# Side-chain substitutions in an antibody against a bacterial cupin domain

A site made mostly of loops asks an antibody to pair with exposed backbone groups, cover nonpolar side chains and accommodate nearby charges all at once. Here the site belongs to a bacterial cupin type-2 domain-containing protein, and the binder is an antibody Fv. All structures and binding effects below are predicted by a model, not measured in experiments.

Target sequence: MAEEPRIIIPSEAPGRKTSGGGDLKFFLQKEDGLTCGTFTMQPGDRLSKNVMAHPGDELYYVLKGPAYCDLPDYDNKRVEIREGQAFLIPAGTKHIPNNIPGKREAVVFYMCTKWP

Starting Fv: VH: DVQLQESGPSLVKPSQTLSLTCSVTGDSVSNGFWSWIRKFPGNRLEYMGYVYYEGPTYYNPSLKSRISITRDTSKNQYYLDLNSVTTEDTATYYCANGGLQYWGQGTLVTVSA VL: DIVLTQSPATLSVTPGNSVSLSCRASQSVSKDLHWYQQKSHESPRLLIKAASIRLSGIPSRFSGSGSGTDFTLSINSVETEDFGMYFCQQSESRPWTFGGGTKLEIK

Predicted complex (target, then binder):
């Protein structure tokens, strides 16, 4: 079924609302845990009410930005990722993706090497 | 300062379900991901699986049909259930955080008739 | 599954001497290789993550090196508190696996 080339339209892709009110979409989910898609955050929101960490590496590429990511283990540093930039989150890193200081919708492509 | 503590029975009969609890302080089980590991006699360690902050799990394929890892966020605990045990499941069981930096003290479970 | 082979199985050393412990992976694990110490009746203690990153509170006599398939844990000037088991563990490919261990004992 998923073995043929196809165009994925994000609004039609499988997805869910995140605990912080964001829209999470899945473009690819492999049995080995490789997962990618997009997430969307409105101004003022954080993606999850929980602190995130993954057993695999995660890469963000900002499609519509800026987006932000807080790093609890780095003195809660807030990293700004501008449109067209990538952000690497190594396995096990606590992180909080957000749009708290943002003034417009943020759209981020994500890839995680192990999810769940 | 994260601390984990295993609890549960030390003796389980063959064919029964082994059930263990991990109590966590200093962090929330709703953050990150949380692991179970076991150590067999003879110093062989096996990674059993984890539960994710939003509930999804990963299980070692060697255990997939027998293992369940769950959590209770209101008690800040997570659990291991291992069904249909045999004497080969005799081991010291550890809970640990996702990065395997903070481990419980370990609890020996003997499977014996 | 990725097999981690640790050598030697047992290493006898006089305190004050230096040692190296080997871990070899059956396929590349990049830098996703971690070292643990386990003393009798204790849980494993993470010493080195990602091949070479020493955790806070770990003495500077411990160091790790390697990438790909060949990894080394070095202990300069072994102290009596260092005796016990040492395990490597890979997190590159699930299921995550541990080596069989090296026992460090007093000569």
């Amino acid at each position: 079924m998923a073995e043929e080339p196809r165009i994925i339209i994000p609004s039609e892709a499988p997805g869910r609302k995140t605990s912080g009110g964001g829209d999470l979409k899945f473009f690819l989910q492999k049995e080995d845990g490789l997962t990618c898609g997009t997430f969307t955050m409105q101004p003022g929101d954080r993606l999850s009410k929980n602190v995130m960490a993954h057993p695999g590496d995660e890469l963000y590429y900002v499609l519509k930005g800026p987006a932000y990511c807080d790093l609890p283990d780095y003195d809660n540093k807030r990293v700004e990722i501008r449109e067209g930039q990538a952000f690497l989150i190594p396995a096990g890193t606590k992180h909080i993706p957000n749009n708290i200081p943002g003034k417009r919708e943020a759209v981020v492509f994500y890839m995680c090497t192990k999810w769940p | 300062d994260v601390q984990l503590q295993e609890s549960g029975p030390s003796l389980v009969k063959p064919s029964q379900t082994l059930s263990l609890t991990c109590s966590v302080t200093g962090d929330s089980v709703s953050n990150g991901f949380w692991s179970w590991i076991r150590k067999f006699p003879g110093n062989r360690l096996e990674y059993m699986g984890y539960v994710y902050y939003e509930g999804p799990t990963y299980y070692n394929p060697s255990l997939k049909s027998r293992i369940s890892i769950t959590r209770d966020t209101s008690k800040n605990q997570y659990y291991l259930d291992l069904n249909s045990v045999t004497t080969e499941d005799t081991a010291t069981y550890y809970c640990a955080n996702g990065g395997l930096q903070y481990w419980g003290q370990g609890t020996l479970v003997t499977v014996s008739a | 599954d990725i097999v981690l082979t640790q050598s030697p199985a047992t290493l006898s050393v006089t305190p004050g001497n230096s040692v190296s412990l080997s871990c070899r992976a059956s396929q590349s694990v990049s830098k996703d290789l971690h070292w643990y110490q386990q003393k009798s009746h204790e849980s494993p203690r993470l010493l080195i993550k990602a091949a070479s990153i020493r955790l806070s509170g770990i003495p500077s006599r411990f160091s790790g090196s390697g990438s790909g398939t060949d990894f080394t844990l070095s202990i300069n000037s072994v102290e009596t508190e260092d005796f016990g088991m040492y395990f490597c563990q890979q997190s590159e490919s699930r299921p995550w696996t541990f080596g069989g261990g090296t026992k460090l004992e007093i000569k």

Numbering is sequential along each chain. Antibody residues are labelled heavy or light, and all others belong to the target. Initially, the heavy chain covers target V51 to P55, W115 and P116, with salt bridges to R16 and K94, while the light chain reaches D32, P55, K114 and P116. Each mutant is made from, and compared with, the working design, meaning the best so far.

1. Heavy S30V makes predicted affinity much lower. The serine in CDR-H1 only grazes target N50 and V51, yet with valine the antibody cannot be placed reliably. Such marginal contacts do not explain the loss.

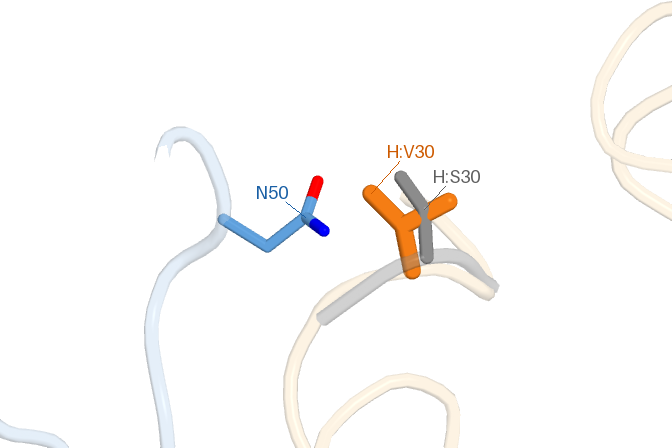
Heavy S30V near target N50, overlaid on the earlier pose, with the old side chain gray, the new one orange and the target residue blue. Only one of the repeated predictions is pictured each time, with dashes for its possible hydrogen bonds; the description keeps to bonds found in a majority of the models.

2. Heavy S30P, N31Q and Y53Q together are predicted to destabilize the complex severely. Heavy N31 normally hydrogen-bonds to the target V51 backbone, and heavy Y53 rests against M52 and H54. The mutant has no dependable pose, and no single substitution can be blamed.

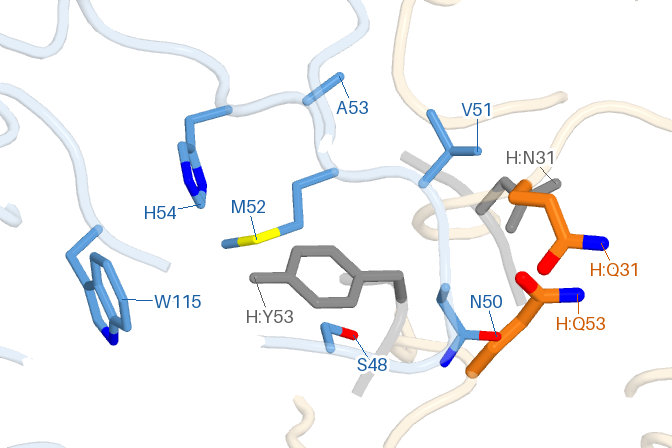
Heavy Y53Q and N31Q beside target N50 to H54.

3. With heavy Y52D, predicted binding is improved, and this becomes the working design. The CDR-H2 tyrosine hydrogen-bonds to target H54 and lies against H54, P55 and W115, whereas aspartate merely brushes W115 and P116. Heavy E54 loses its salt bridge to R16, but the heavy Y53 backbone gains a hydrogen bond to N50. Removing a bulky ring may let the loop settle more favorably.

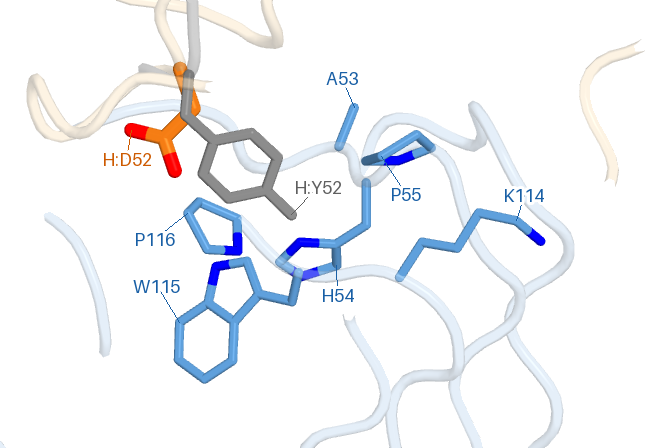
Heavy Y52D among target H54, P55, W115 and P116.

4. Heavy Y53W with E54D makes the modelled interface deteriorate sharply. Aspartate preserves the glutamate's hydrogen bonds to target S19 and S48. Tryptophan keeps the backbone bond to N50 but trades packing there for A53 and P116. Elsewhere, heavy F33 leaves A53 and H54 for P116, heavy Y50 loses P55, and light E92 nears the like-charged target D32. These shifts apparently outweigh a new salt bridge between light D32 and target K114.

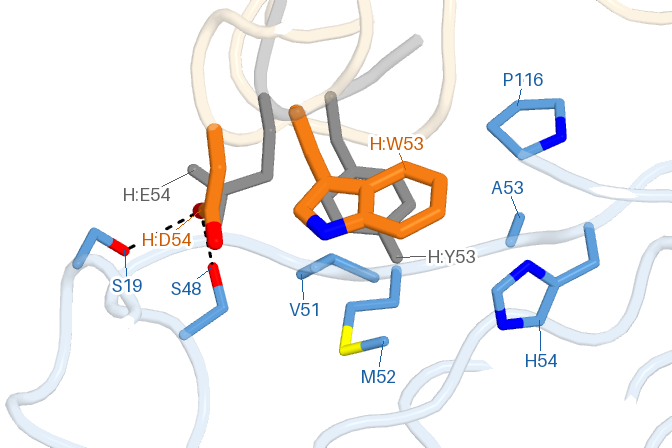
Heavy Y53W and E54D with target S19, S48, M52, H54 and P116.

5. Heavy Y53D greatly reduces predicted binding. The tyrosine spreads over target N50, M52 and H54, a surface that a short, charged side chain probably cannot cover. No convincing arrangement of the complex emerges.

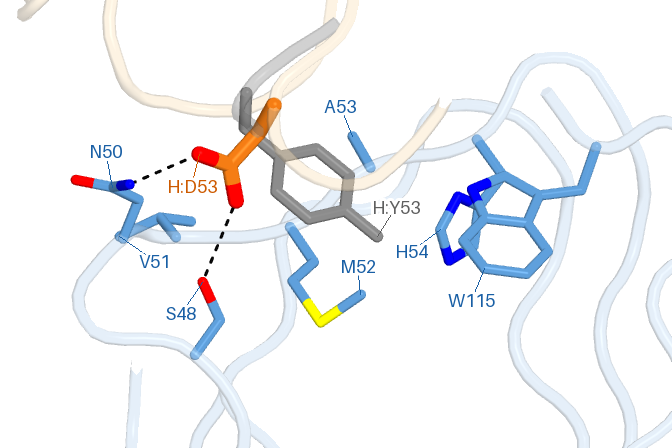
Heavy Y53D facing target N50, M52 and H54.

6. For heavy N31V, predicted affinity is far lower. Asparagine both touches target V51 and hydrogen-bonds to its backbone. Valine offers no polar group to that backbone, which may matter, although the mutant's placement is too uncertain to tell.

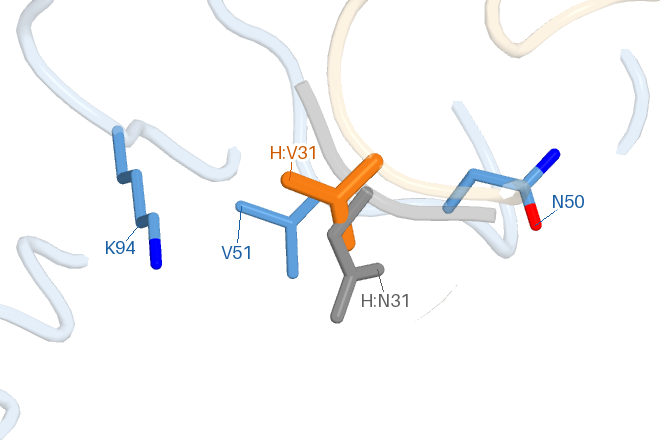
Heavy N31V near target N50, V51 and K94.

7. Heavy Y53V is predicted to destabilize the complex strongly. The tyrosine's contacts with target N50, M52 and H54 give way to an unresolved binding mode. Since valine fares poorly just as aspartate does, nonpolar character alone seems insufficient, and the ring's reach and shape probably count.

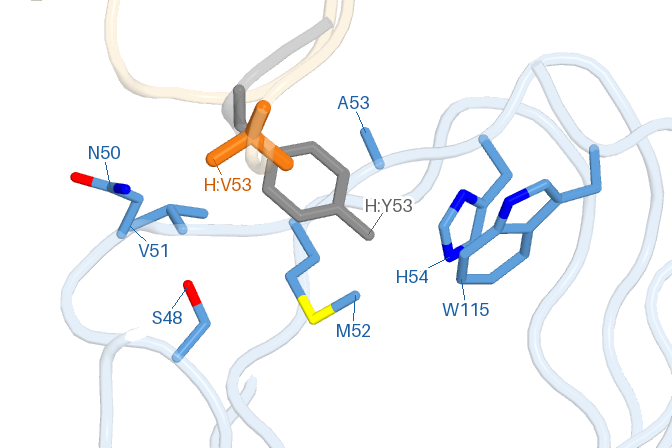
Heavy Y53V alongside target N50, M52 and H54.

8. Combining heavy E54Q with light S91D leaves predicted binding much reduced. The glutamate hydrogen-bonds to target S19 and S48, while the CDR-L3 serine scarcely meets K114. A neutral amide may be a weaker partner for the target serines, but without a reliable pose or separate mutants the cause stays open.

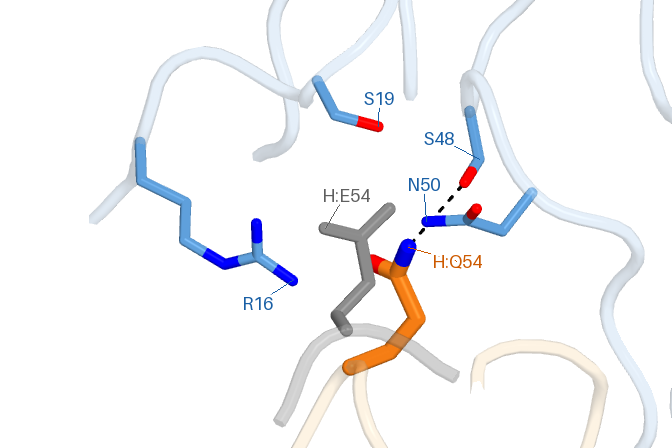
Heavy E54Q with target R16, S19, S48 and N50.

9. Heavy S30R leaves predicted binding essentially unchanged and is not kept. Arginine lies against target N50, which serine only skims, so added contact need not bring a benefit. Its tolerance suggests that valine's problem here is branching near the backbone rather than size.

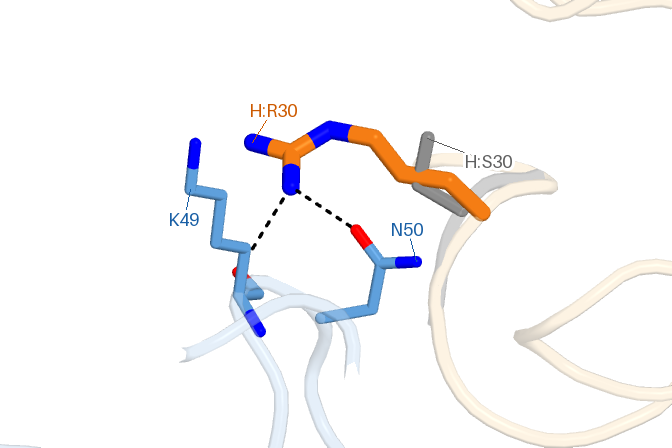
Heavy S30R beside target K49 and N50.

10. Heavy F33Y gives higher predicted affinity and joins the working design. Both rings sit against target A53, H54 and P55 from CDR-H1. Tyrosine preserves the aromatic fit and adds a hydroxyl, but its contacts do not explain the gain.

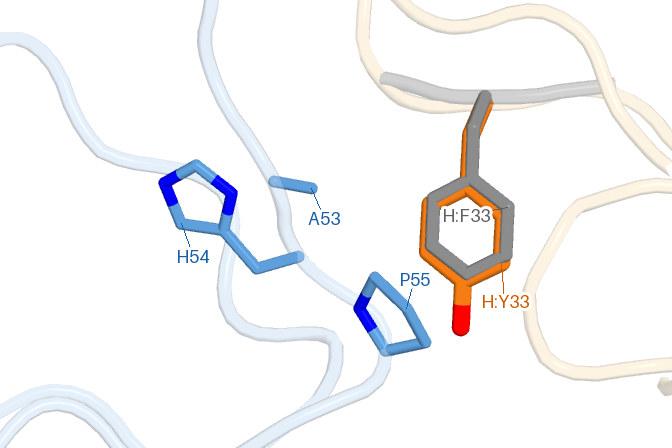
Heavy F33Y against target A53, H54 and P55.

11. With heavy Y33H and light S91A, the modelled interface deteriorates badly, and no trustworthy pose remains. Histidine puts a smaller, more polar ring where tyrosine covers target A53 to P55. Light S91 now bonds to K114 through its backbone, which alanine could also do. The ring change is therefore a plausible, though unproven, cause.

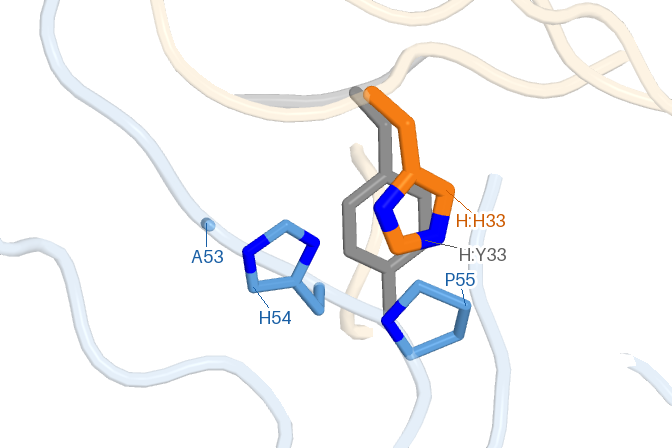
Heavy Y33H overlaid on the earlier pose, with target A53, H54 and P55.

12. Heavy E54L plus light R94K yields much lower predicted affinity. Leucine cannot reproduce the glutamate's hydrogen bonds to target S19 and S48. Lysine stays positive but lacks the branched array of donors with which arginine can reach the backbones of target D32 and P116. Either change could account for the poorly defined complex.

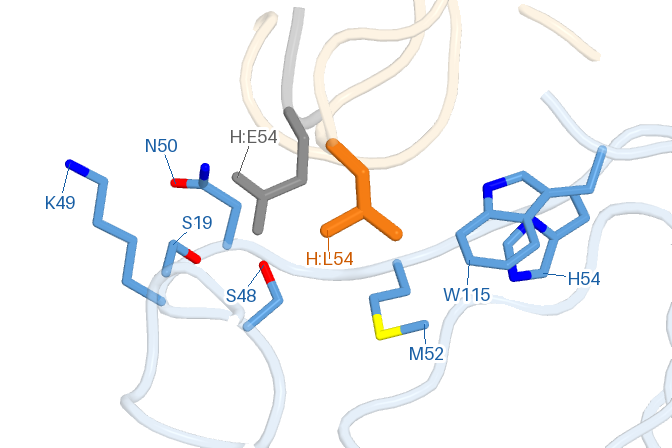
Heavy E54L overlaid on the earlier pose, near target S19 and S48.

13. Heavy Y53D, now in the presence of heavy Y33, again reduces predicted binding drastically. The replaced tyrosine covers target N50, V51, M52 and H54, and the aspartate mutant has no credible placement. The gain in CDR-H1 evidently does not make this CDR-H2 ring dispensable.

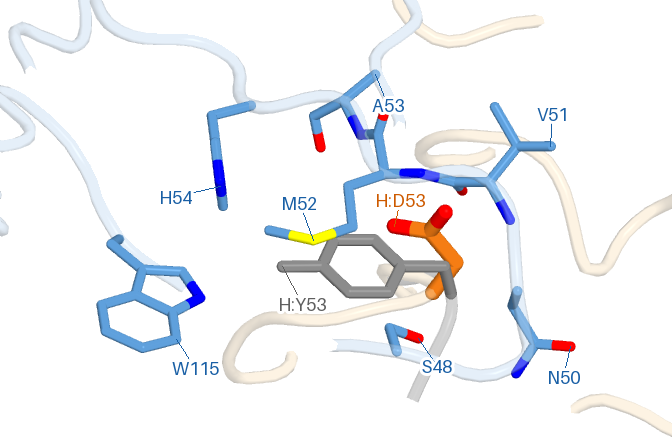
Heavy Y53D overlaid on the earlier pose, beside target N50 to H54.

14. Heavy N31T and P56L are together predicted to stabilize the complex, and both are carried forward. Threonine gives up the hydrogen bond to the target V51 backbone but nestles against V51 and K94. Leucine extends the proline's contact with P116 to W115, while light R94 loses its bond to P116. Broader packing may repay the lost bonds. Threonine's hydroxyl might also suit this spot better than the similarly shaped valine, but neither substitution is tested alone.

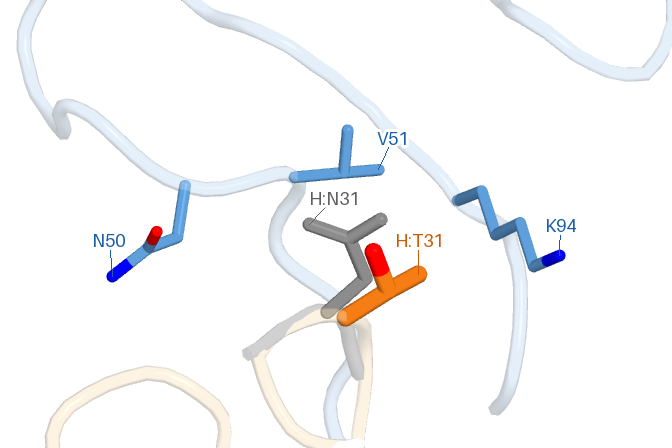
Heavy N31T with target N50, V51 and K94.

15. With light S91D, E92N and W96E, the modelled interface improves, and all three enter the working design. The backbone hydrogen bond to target K114 passes from light position 92 to 91. Light E96 has no lasting contact in place of the tryptophan's with P55, and light R94 regains its bond to P116. Extra negative charge near K114 may help, though the credit cannot be divided. Light S91D is thus acceptable in this setting, casting more suspicion on heavy E54Q in mutant 8.

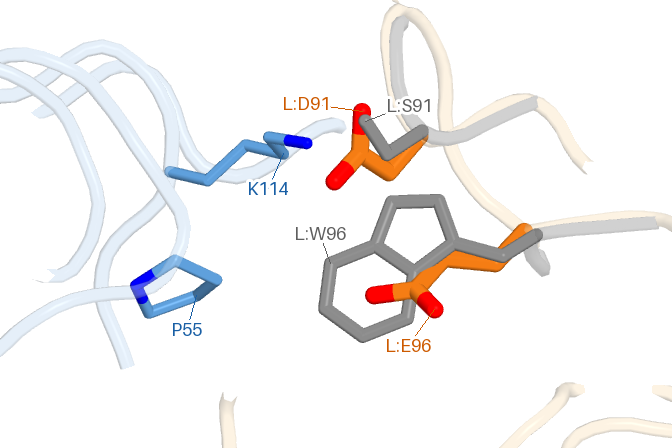
Light W96E and S91D near target P55 and K114.

16. Light R94I makes predicted affinity far lower. Arginine lies along target K114 and hydrogen-bonds to the P116 backbone, whereas the isoleucine mutant cannot be positioned with confidence. A short, nonpolar side chain probably lacks both the reach and the donors needed here.

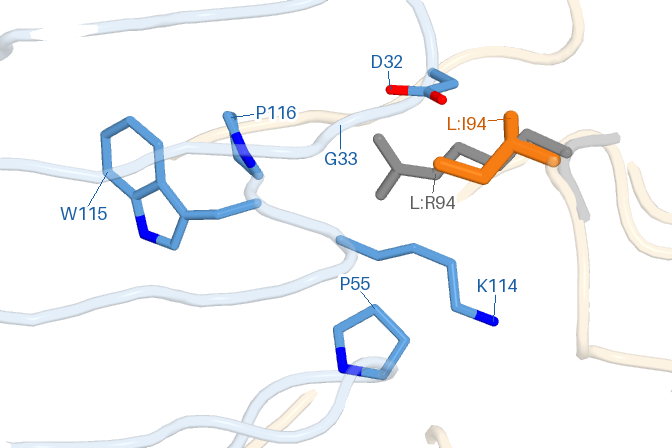
Light R94I overlaid on the earlier pose, with target D32, K114 and P116.

17. Heavy D27Q with Y53R is predicted to destabilize the complex greatly. Glutamine removes the charge that pairs with target K94, and arginine replaces a ring fitted against S48, N50, V51, M52 and H54. The resulting geometry is uncertain, and either substitution could be responsible.

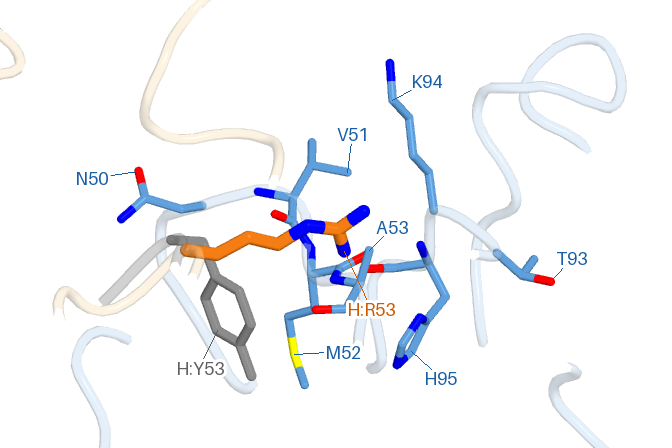
Heavy Y53R overlaid on the earlier pose, near target N50, V51, M52 and K94.

The best design overall is mutant 15, whose predicted affinity is far higher than that of the starting Fv and whose interface is modelled with confidence. It carries heavy N31T, F33Y, Y52D and P56L, with light S91D, E92N and W96E.

Final Fv: VH: DVQLQESGPSLVKPSQTLSLTCSVTGDSVSTGYWSWIRKFPGNRLEYMGYVDYEGLTYYNPSLKSRISITRDTSKNQYYLDLNSVTTEDTATYYCANGGLQYWGQGTLVTVSA VL: DIVLTQSPATLSVTPGNSVSLSCRASQSVSKDLHWYQQKSHESPRLLIKAASIRLSGIPSRFSGSGSGTDFTLSINSVETEDFGMYFCQQDNSRPETFGGGTKLEIK

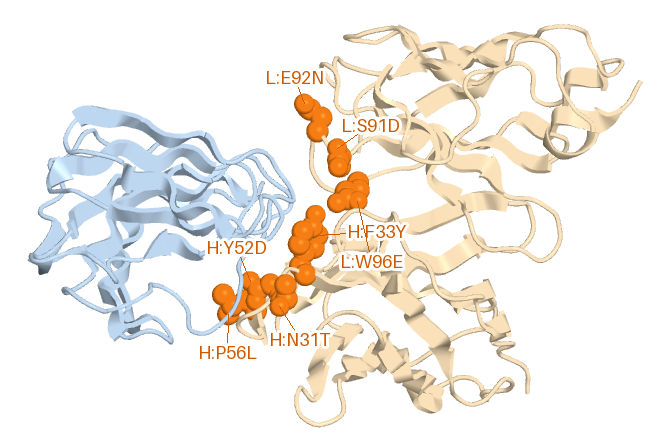
The final complex, with the target pale blue, the antibody pale orange and the substituted side chains as orange spheres.

For this target, the predictions favor an aromatic center: heavy Y53 across target N50 to M52 and H54, heavy Y33 over A53 to P55, and heavy Y50 against P55 and P116. Around it, they favor keeping heavy D27 paired with K94, the heavy G32 backbone bonded to V51, heavy E54 bonded to S19 and S48, and light R94 reaching the P116 backbone. They prefer a small aspartate to tyrosine at heavy 52. Threonine at heavy 31 with leucine at heavy 56 is favored as a pair, as is the more acidic CDR-L3 as a group. They disfavor valine at heavy 30 or 31, short side chains at heavy 53 and isoleucine at light 94. Every replacement of heavy Y53 or E54 also lowers predicted affinity, although the evidence for the glutamate comes only from combined substitutions.